# Minibinder variants against bacterio-opsin activator

The target is bacterio-opsin activator from Haloarculaceae.

Target sequence: MRYVRTVIIPREGGLHPVDETLAAEPNVTRELLHNISLLDDDTAITLFQLSGDVERIREIASESPEILEYQISEGEDHVTIYAHFVPNDTVVDLLSLFREYELILDMPLEYTADGGLRAHIVGEEDVIREVIPKVPDGLGLNLEQISDYVPEEERLFSMLTPRQQETLQAALEVGYYRVPREATHQDIADHLDRSDGTVGEHLRKIEAKVMAAIAP

Starting binder sequence: HESEEEAKRKKAEIERVARRIKEIAQARGLPTLTDEQFREIKKEAAEQLGLEDANINKVYLIYYLMYPQ

The two are predicted to dock like this:
């Protein structure tokens, strides 16, 4: 099982009818694509999240002839739009690939500052090698990462150096991270057969990496 | 809109270019490539194969999928 992270950049039209118009609005920020799906009648549905000027967002949605039906939900810090719409040919071709092939599009997708959409794709190597040549020419692809797919917990652990990994495992084994705490830095140092001198520094670095990775 | 035969042909062409890039990189003693080296070698490989139309971004993705670092 492989993992691919790539930014998808539509050459024209975006992924839904108002995508380009919203991208051009100075007081609107596109944030996340929660879902996009092709229906049996070749129309599509999407759920996407943005922030900014709600009245302007409502105007833009109401003026699009390709939007057949929409609903806007206002939260405290963001707006979510459900839309049923008529997709362009590039979007139909792209969504048909994900319907046809055993690939996971790990939602949500993030809008990038450059106007692209960061996609998280999981699947077998042979399937990904079959699909990539079939991606519509109307889409730019900017590869960010290819790796073996691992659960998020294992991925966070692999971000640590071997020494940091050893220190974290020792801290867990001696009960340093239990509530209430059952160990000291010295207990970790003793478990590793090392001096106490850098254990605290290693733990701070471990915690900085993990907390930065799991926080929104 | 593509036929299955055209899709198979495109896949084979991209993979041929990717394999040729690997061969040239190995012959030059380059176990890793910078993005500039990749572009230069891709252009050379594609010209040698008559496959200049192979999409650079698709070749790049397929290359690193086939030859993990």

All structures and binding changes are predictions from a computational model, and none is measured.

## Step 1: Lys11 to Leu and Ile14 to Met

Mutating Lys11 to Leu and Ile14 to Met in the binder's first helix leaves predicted binding about the same. Lys11 lies against target Arg129, Glu130 and Pro133, whereas the shorter, uncharged leucine reaches only Arg129. Met14 rests on target Pro133, as isoleucine does. Elsewhere, binder Lys58 and Ile62 lose some packing, and binder Glu4 comes near the like charge of target Glu130. The starting design remains the template, the best design so far and the basis for the next step.

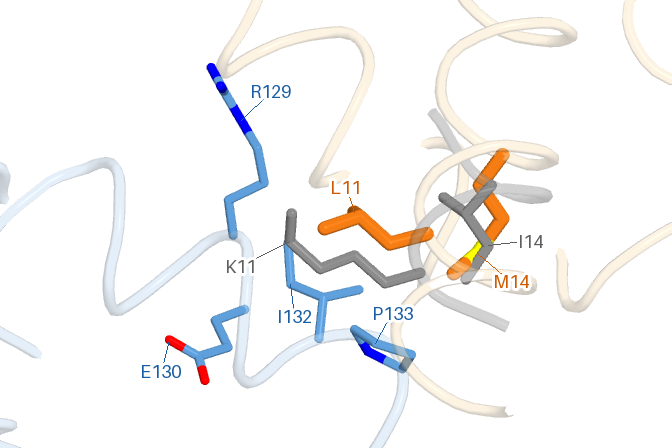
Lys11 to Leu and Ile14 to Met, with old side chains in gray, new ones in orange, and target Arg129, Glu130, Ile132 and Pro133 in blue. In every panel, a dashed line is a polar contact in that particular model; the description keeps to bonds found in a majority of the models.

## Step 2: Lys11 to Leu and Ile14 to Tyr

With Lys11 to Leu and Ile14 to Tyr, predicted binding is stronger. Leu11 again touches only target Arg129, and Tyr14 keeps the contact with target Pro133. This variant differs from the previous one only at position 14, so tyrosine is favored over methionine there, perhaps because an aromatic face stacks well on a proline ring. Both mutations enter the template.

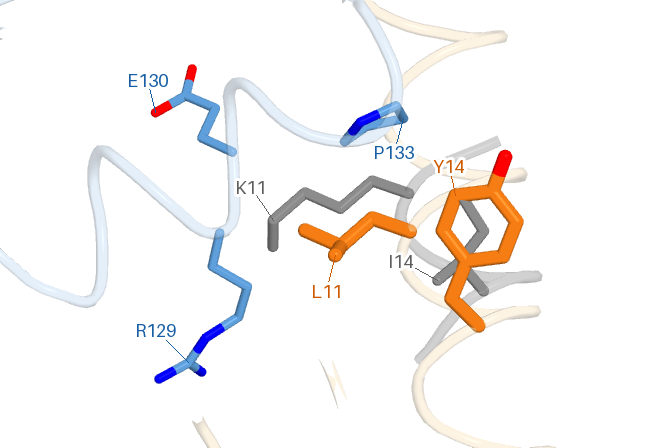
Lys11 to Leu and Ile14 to Tyr beside target Arg129, Glu130 and Pro133.

## Step 3: Lys10 to Tyr and Lys58 to Thr

The variant carrying Lys10 to Tyr and Lys58 to Thr is far inferior by the score. In the template, Lys10 touches target Pro133. Binder Lys58, in the third helix, lies against target Ile132, hydrogen-bonds to the Val135 backbone and forms a salt bridge with Asp137. The variant cannot be placed reliably on the target. A short, neutral threonine probably cannot replace those interactions, although Tyr10 may also contribute. Neither mutation is kept.

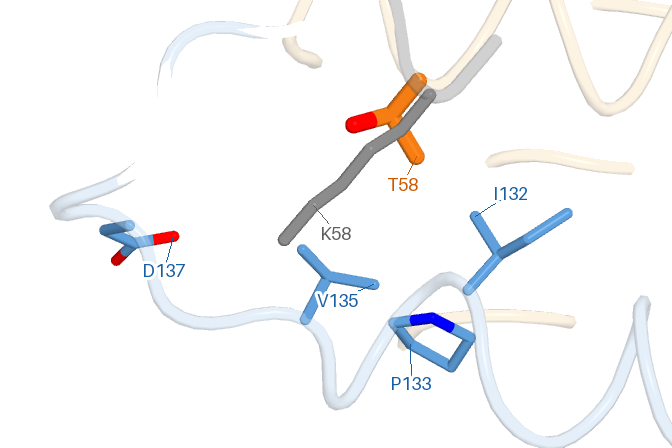
Lys58 to Thr, overlaid on the template's pose, with target Ile132, Pro133, Val135 and Asp137.

## Step 4: Glu4 to Asp and Leu65 to Ser

Changing Glu4 to Asp and Leu65 to Ser makes predicted binding much weaker. The template's Glu4, in the first helix, forms a salt bridge with target Lys134, while its Leu65, in the third, sits against target Arg129 and Ile146. The variant's binding position is uncertain. Serine removes hydrophobic surface and aspartate shortens the reach of the charge, and either could matter. The template stays as it is.

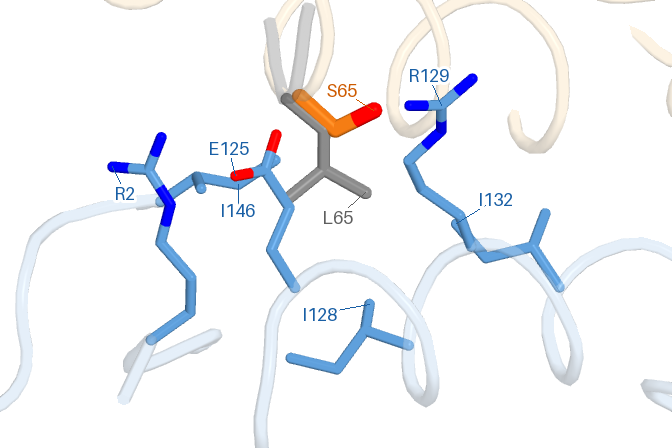
Leu65 to Ser among target Glu125, Ile128, Arg129 and Ile146.

## Step 5: Glu2 to Ile

Glu2 to Ile, made alone, is superior by the score. The glutamate, in the binder's N-terminal loop, has no lasting contact with the target, while isoleucine settles against target Lys134. The gain plausibly comes from nonpolar contact with the hydrocarbon part of that lysine. Ile2 joins the template.

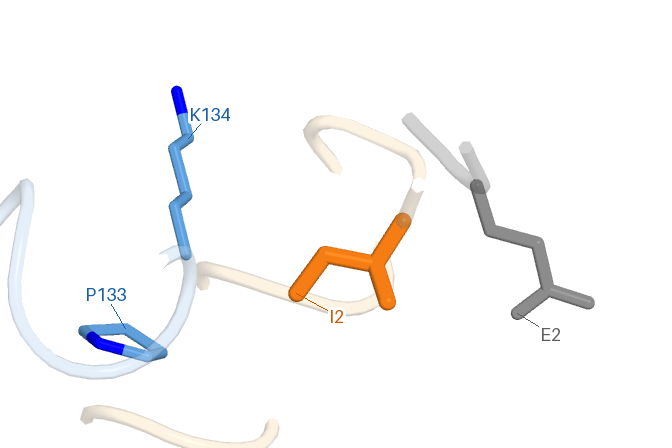
Glu2 to Ile near target Pro133 and Lys134.

## Step 6: Glu4 to Met and Tyr14 to Trp

Combining Glu4 to Met with Tyr14 to Trp gives far weaker predicted binding. No dependable model of the complex emerges. Methionine cannot form Glu4's salt bridge with target Lys134, and tryptophan may be too bulky for Tyr14's place on target Pro133. The two effects cannot be separated, and both mutations are dropped.

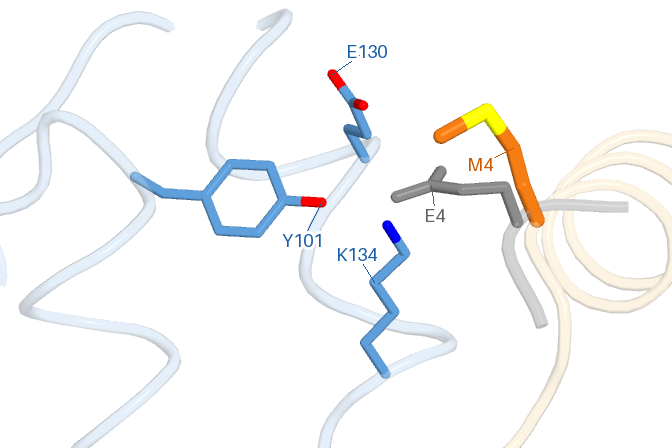
Glu4 to Met with target Tyr101, Glu130 and Lys134.

## Step 7: Asn57 to Asp and Tyr60 to Lys

Asn57 to Asp and Tyr60 to Lys, both in the third helix, together strengthen predicted binding. Asp57 keeps the asparagine's packing against target Leu141 and its hydrogen bond to that residue's backbone. Lys60 lies on target Leu143, as the tyrosine does. The new contacts arise elsewhere, between binder Leu11 and target Pro133 and between binder Lys58 and target Val135. The binder may therefore seat more closely, but neither mutation can be credited alone. Both are carried into the template.

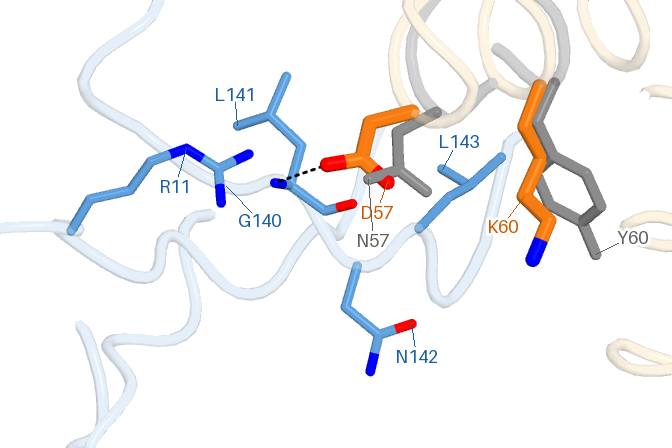
Asn57 to Asp and Tyr60 to Lys beside target Arg11, Gly140, Leu141, Asn142 and Leu143.

## Step 8: Ile2 to Trp and Leu65 to Pro

The pair Ile2 to Trp and Leu65 to Pro is far inferior by the score. Ile2 touches target Pro133 in the current template, whereas Trp2 touches Lys134. Pro65 retains target Ile146 but loses Arg129, and binder Leu11 and Ile62 also give up packing. Proline lacks the backbone hydrogen bond donor that a helix uses, so distortion of the third helix is a likely contributor. The template is retained.

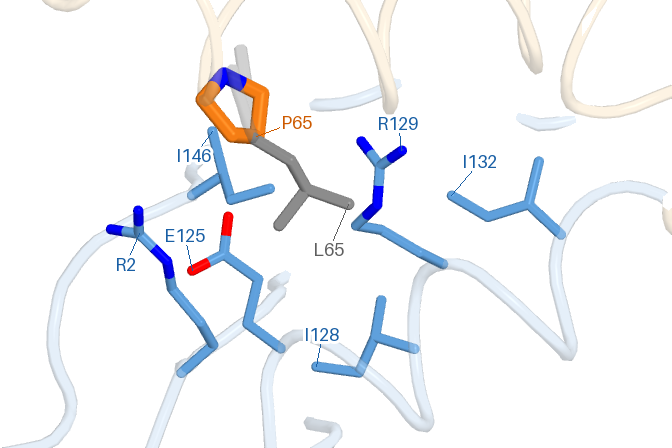
Leu65 to Pro facing target Glu125, Ile128, Arg129 and Ile146.

## Step 9: Ala7 to Gln and Leu61 to Phe

After Ala7 to Gln and Leu61 to Phe, predicted binding is weaker. In the first helix, Gln7 keeps alanine's contact with target Lys134, reaches Pro133 and hydrogen-bonds to the Glu130 backbone. In the third, Phe61 extends beyond leucine's target partners, Ile132 and Leu143, to Val4, Thr6 and Leu141. Binder Glu4, however, loses its salt bridge. That loss, or crowding by the larger side chains, may outweigh the added contacts. Neither mutation is adopted.

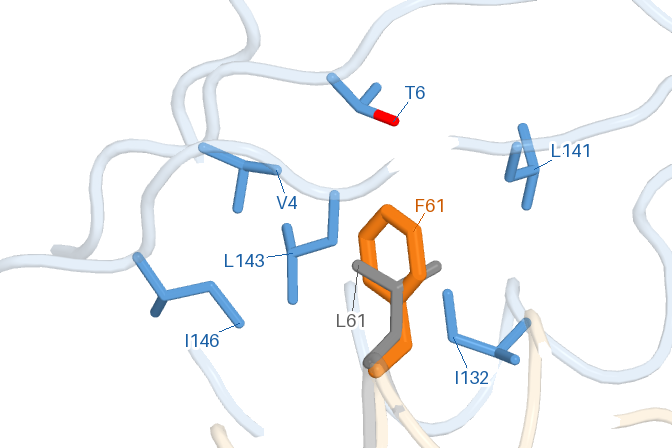
Leu61 to Phe among target Val4, Thr6, Ile132, Leu141, Leu143 and Ile146.

## Step 10: Lys58 to Trp

On its own, Lys58 to Trp weakens predicted binding greatly. Tryptophan still lies against target Ile132 and Val135 and adds Leu141, but it forfeits the salt bridge with Asp137 and the hydrogen bonds to the Pro133 and Val135 backbones. This site appears to need lysine's charged amino group, which suits both a carboxylate and backbone carbonyls. The threonine variant in step 3 fits that reading, and Lys58 stays.

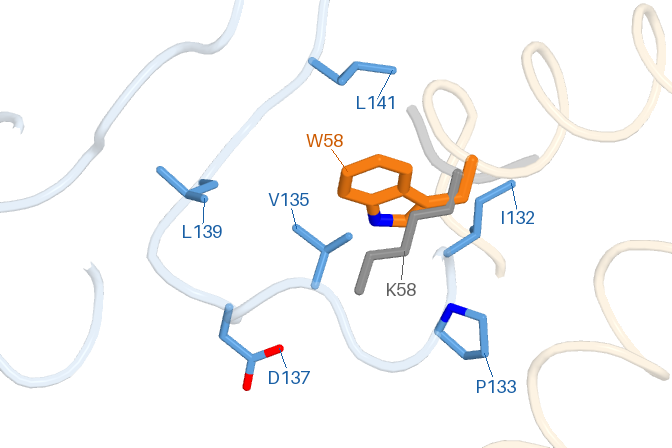
Lys58 to Trp with target Ile132, Pro133, Val135, Asp137 and Leu141.

## Step 11: Glu4 to Tyr and Leu65 to Tyr

Mutating Glu4 to Tyr and Leu65 to Tyr yields a design that is far inferior by the score. Tyr4 gives up the salt bridge with target Lys134 and finds no steady partner. Tyr65 keeps target Arg129 and Ile146 and adds Ile128, but binder Ile62 comes away from Arg129. The larger ring may disturb neighboring packing, compounding the lost charge pair. The template is unchanged.

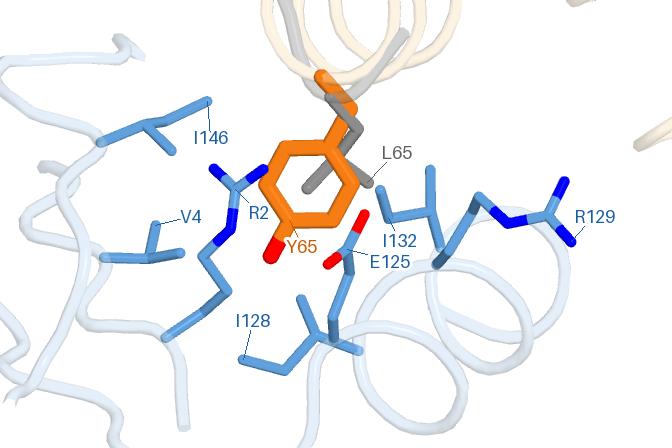
Leu65 to Tyr beside target Glu125, Ile128, Arg129 and Ile146.

## Step 12: Leu61 to Tyr

The single mutation Leu61 to Tyr results in weaker predicted binding. Tyrosine retains target Ile132 and Leu143, adds Val4, Thr6, Leu141 and Ile146, and hydrogen-bonds to Thr6 and the Leu143 backbone. Meanwhile, binder Asp57 loses its hydrogen bond to target Leu141, and binder Ile2 and Leu11 leave target Pro133. Together with step 9, this suggests that an aromatic ring fits here only at a cost to other parts of the interface. The template keeps Leu61.

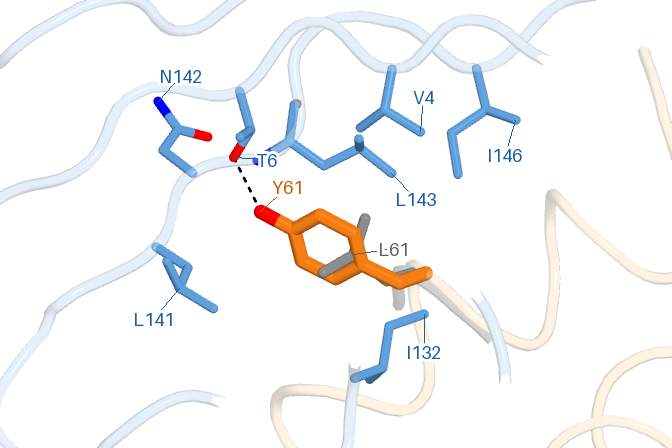
Leu61 to Tyr among target Val4, Thr6, Ile132, Leu141, Leu143 and Ile146.

## Step 13: Glu4 to Tyr and Lys60 to Leu

Glu4 to Tyr paired with Lys60 to Leu is inferior by the score. Tyr4 only grazes target Glu130, and the salt bridge with Lys134 is gone. Leu60 preserves lysine's contact with target Leu143. Binder His1 gains a hydrogen bond to target Asp93, while binder Leu61 separates from target Ile132. The losses may outweigh that gain, though each mutation's share is unknown. Both are set aside.

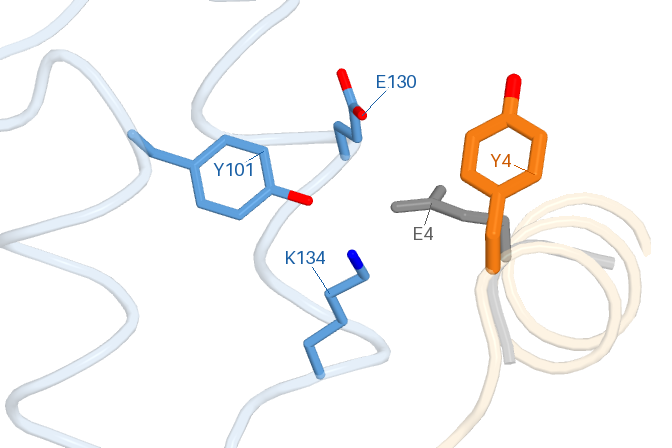
Glu4 to Tyr near target Tyr101, Glu130 and Lys134.

## Step 14: Pro68 to Val

Pro68 to Val leaves predicted binding essentially unchanged. The proline, in the binder's C-terminal loop, just brushes target Arg2, whereas valine hydrogen-bonds to it through its own backbone. Such a bond near a flexible chain end may be worth little, since water competes for it. Pro68 remains in the template.

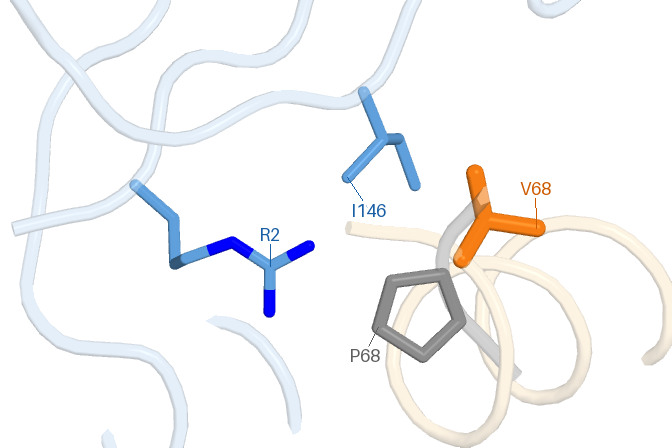
Pro68 to Val with target Arg2 and Ile146.

## Step 15: Lys60 to Trp and Leu65 to Lys

With Lys60 to Trp and Leu65 to Lys, predicted binding is much weaker. The template's Lys60 rests on target Leu143 and its Leu65 on target Arg129 and Ile146, but the variant has no trustworthy bound arrangement to compare. Lys65 would bring a positive charge beside an arginine and a hydrophobic surface, which is probably unfavorable, and the bulk of Trp60 may add to the cost. Neither is carried forward.

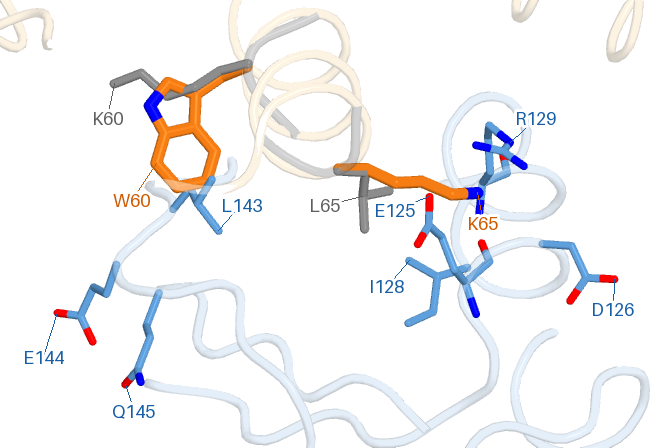
Leu65 to Lys and Lys60 to Trp, overlaid on the template's pose, with target Glu125, Ile128, Arg129 and Leu143.

## Step 16: Glu4 to Trp and Tyr64 to Phe

The combination of Glu4 to Trp and Tyr64 to Phe proves inferior by the score. Trp4 trades the salt bridge with target Lys134 for a glancing contact with Glu130, and binder Leu11 loses target Pro133. In the third helix, Phe64 lies on target Leu143 just as tyrosine does. The missing salt bridge is a plausible cause, though a role for the tyrosine hydroxyl is not excluded. The template stands.

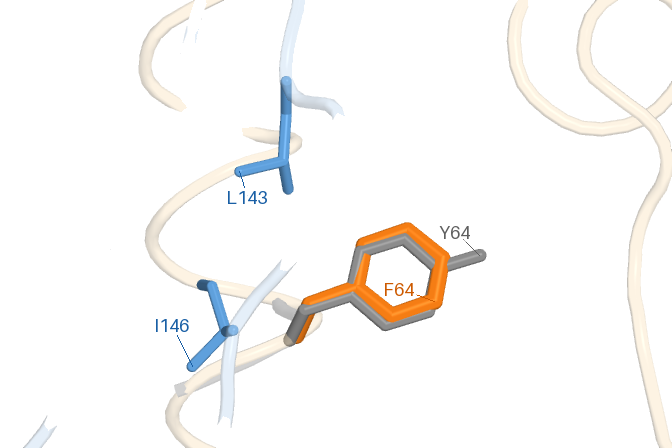
Tyr64 to Phe beside target Leu143 and Ile146.

## The resulting design

The best design is the template from step 7, which is far superior to the start by the score and has a confidently predicted interface. It carries Glu2 to Ile, Lys11 to Leu, Ile14 to Tyr, Asn57 to Asp and Tyr60 to Lys.

Final binder sequence: HISEEEAKRKLAEYERVARRIKEIAQARGLPTLTDEQFREIKKEAAEQLGLEDANIDKVKLIYYLMYPQ

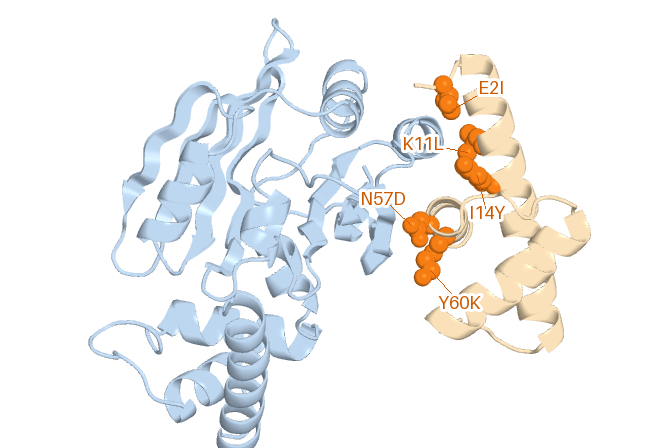
The whole final complex, with the target in pale blue, the binder in pale orange and the side chains that differ from the start as orange spheres.

## What the target wants from a binder

The predictions favor a third helix that lays aliphatic side chains, Leu61, Ile62 and Leu65, across target Arg129, Ile132, Leu143 and Ile146. Binder Lys58 supplies a charged anchor to target Asp137 and the nearby backbone. Alongside it, Asp57 and Lys60 are favored as a pair against target Leu141 and Leu143.

Toward the binder's N terminus, the predictions favor a hydrophobic Ile2 and an aromatic Tyr14 near target Pro133 and Lys134, with Leu11 accepted beside them. Binder Glu4 and Glu15 form salt bridges with target Lys134 and Arg129, respectively. Glu15, like Ile62, is never varied, so its role rests on contacts alone.

The clearest things to avoid are tryptophan in place of binder Lys58 and an aromatic ring at position 61, where added packing accompanies weaker predicted binding. Every variant that replaces Glu4 is inferior by the score, and every one that replaces Leu65 is far inferior. Each of those also carries a second mutation, but the predictions favor keeping the glutamate and the leucine.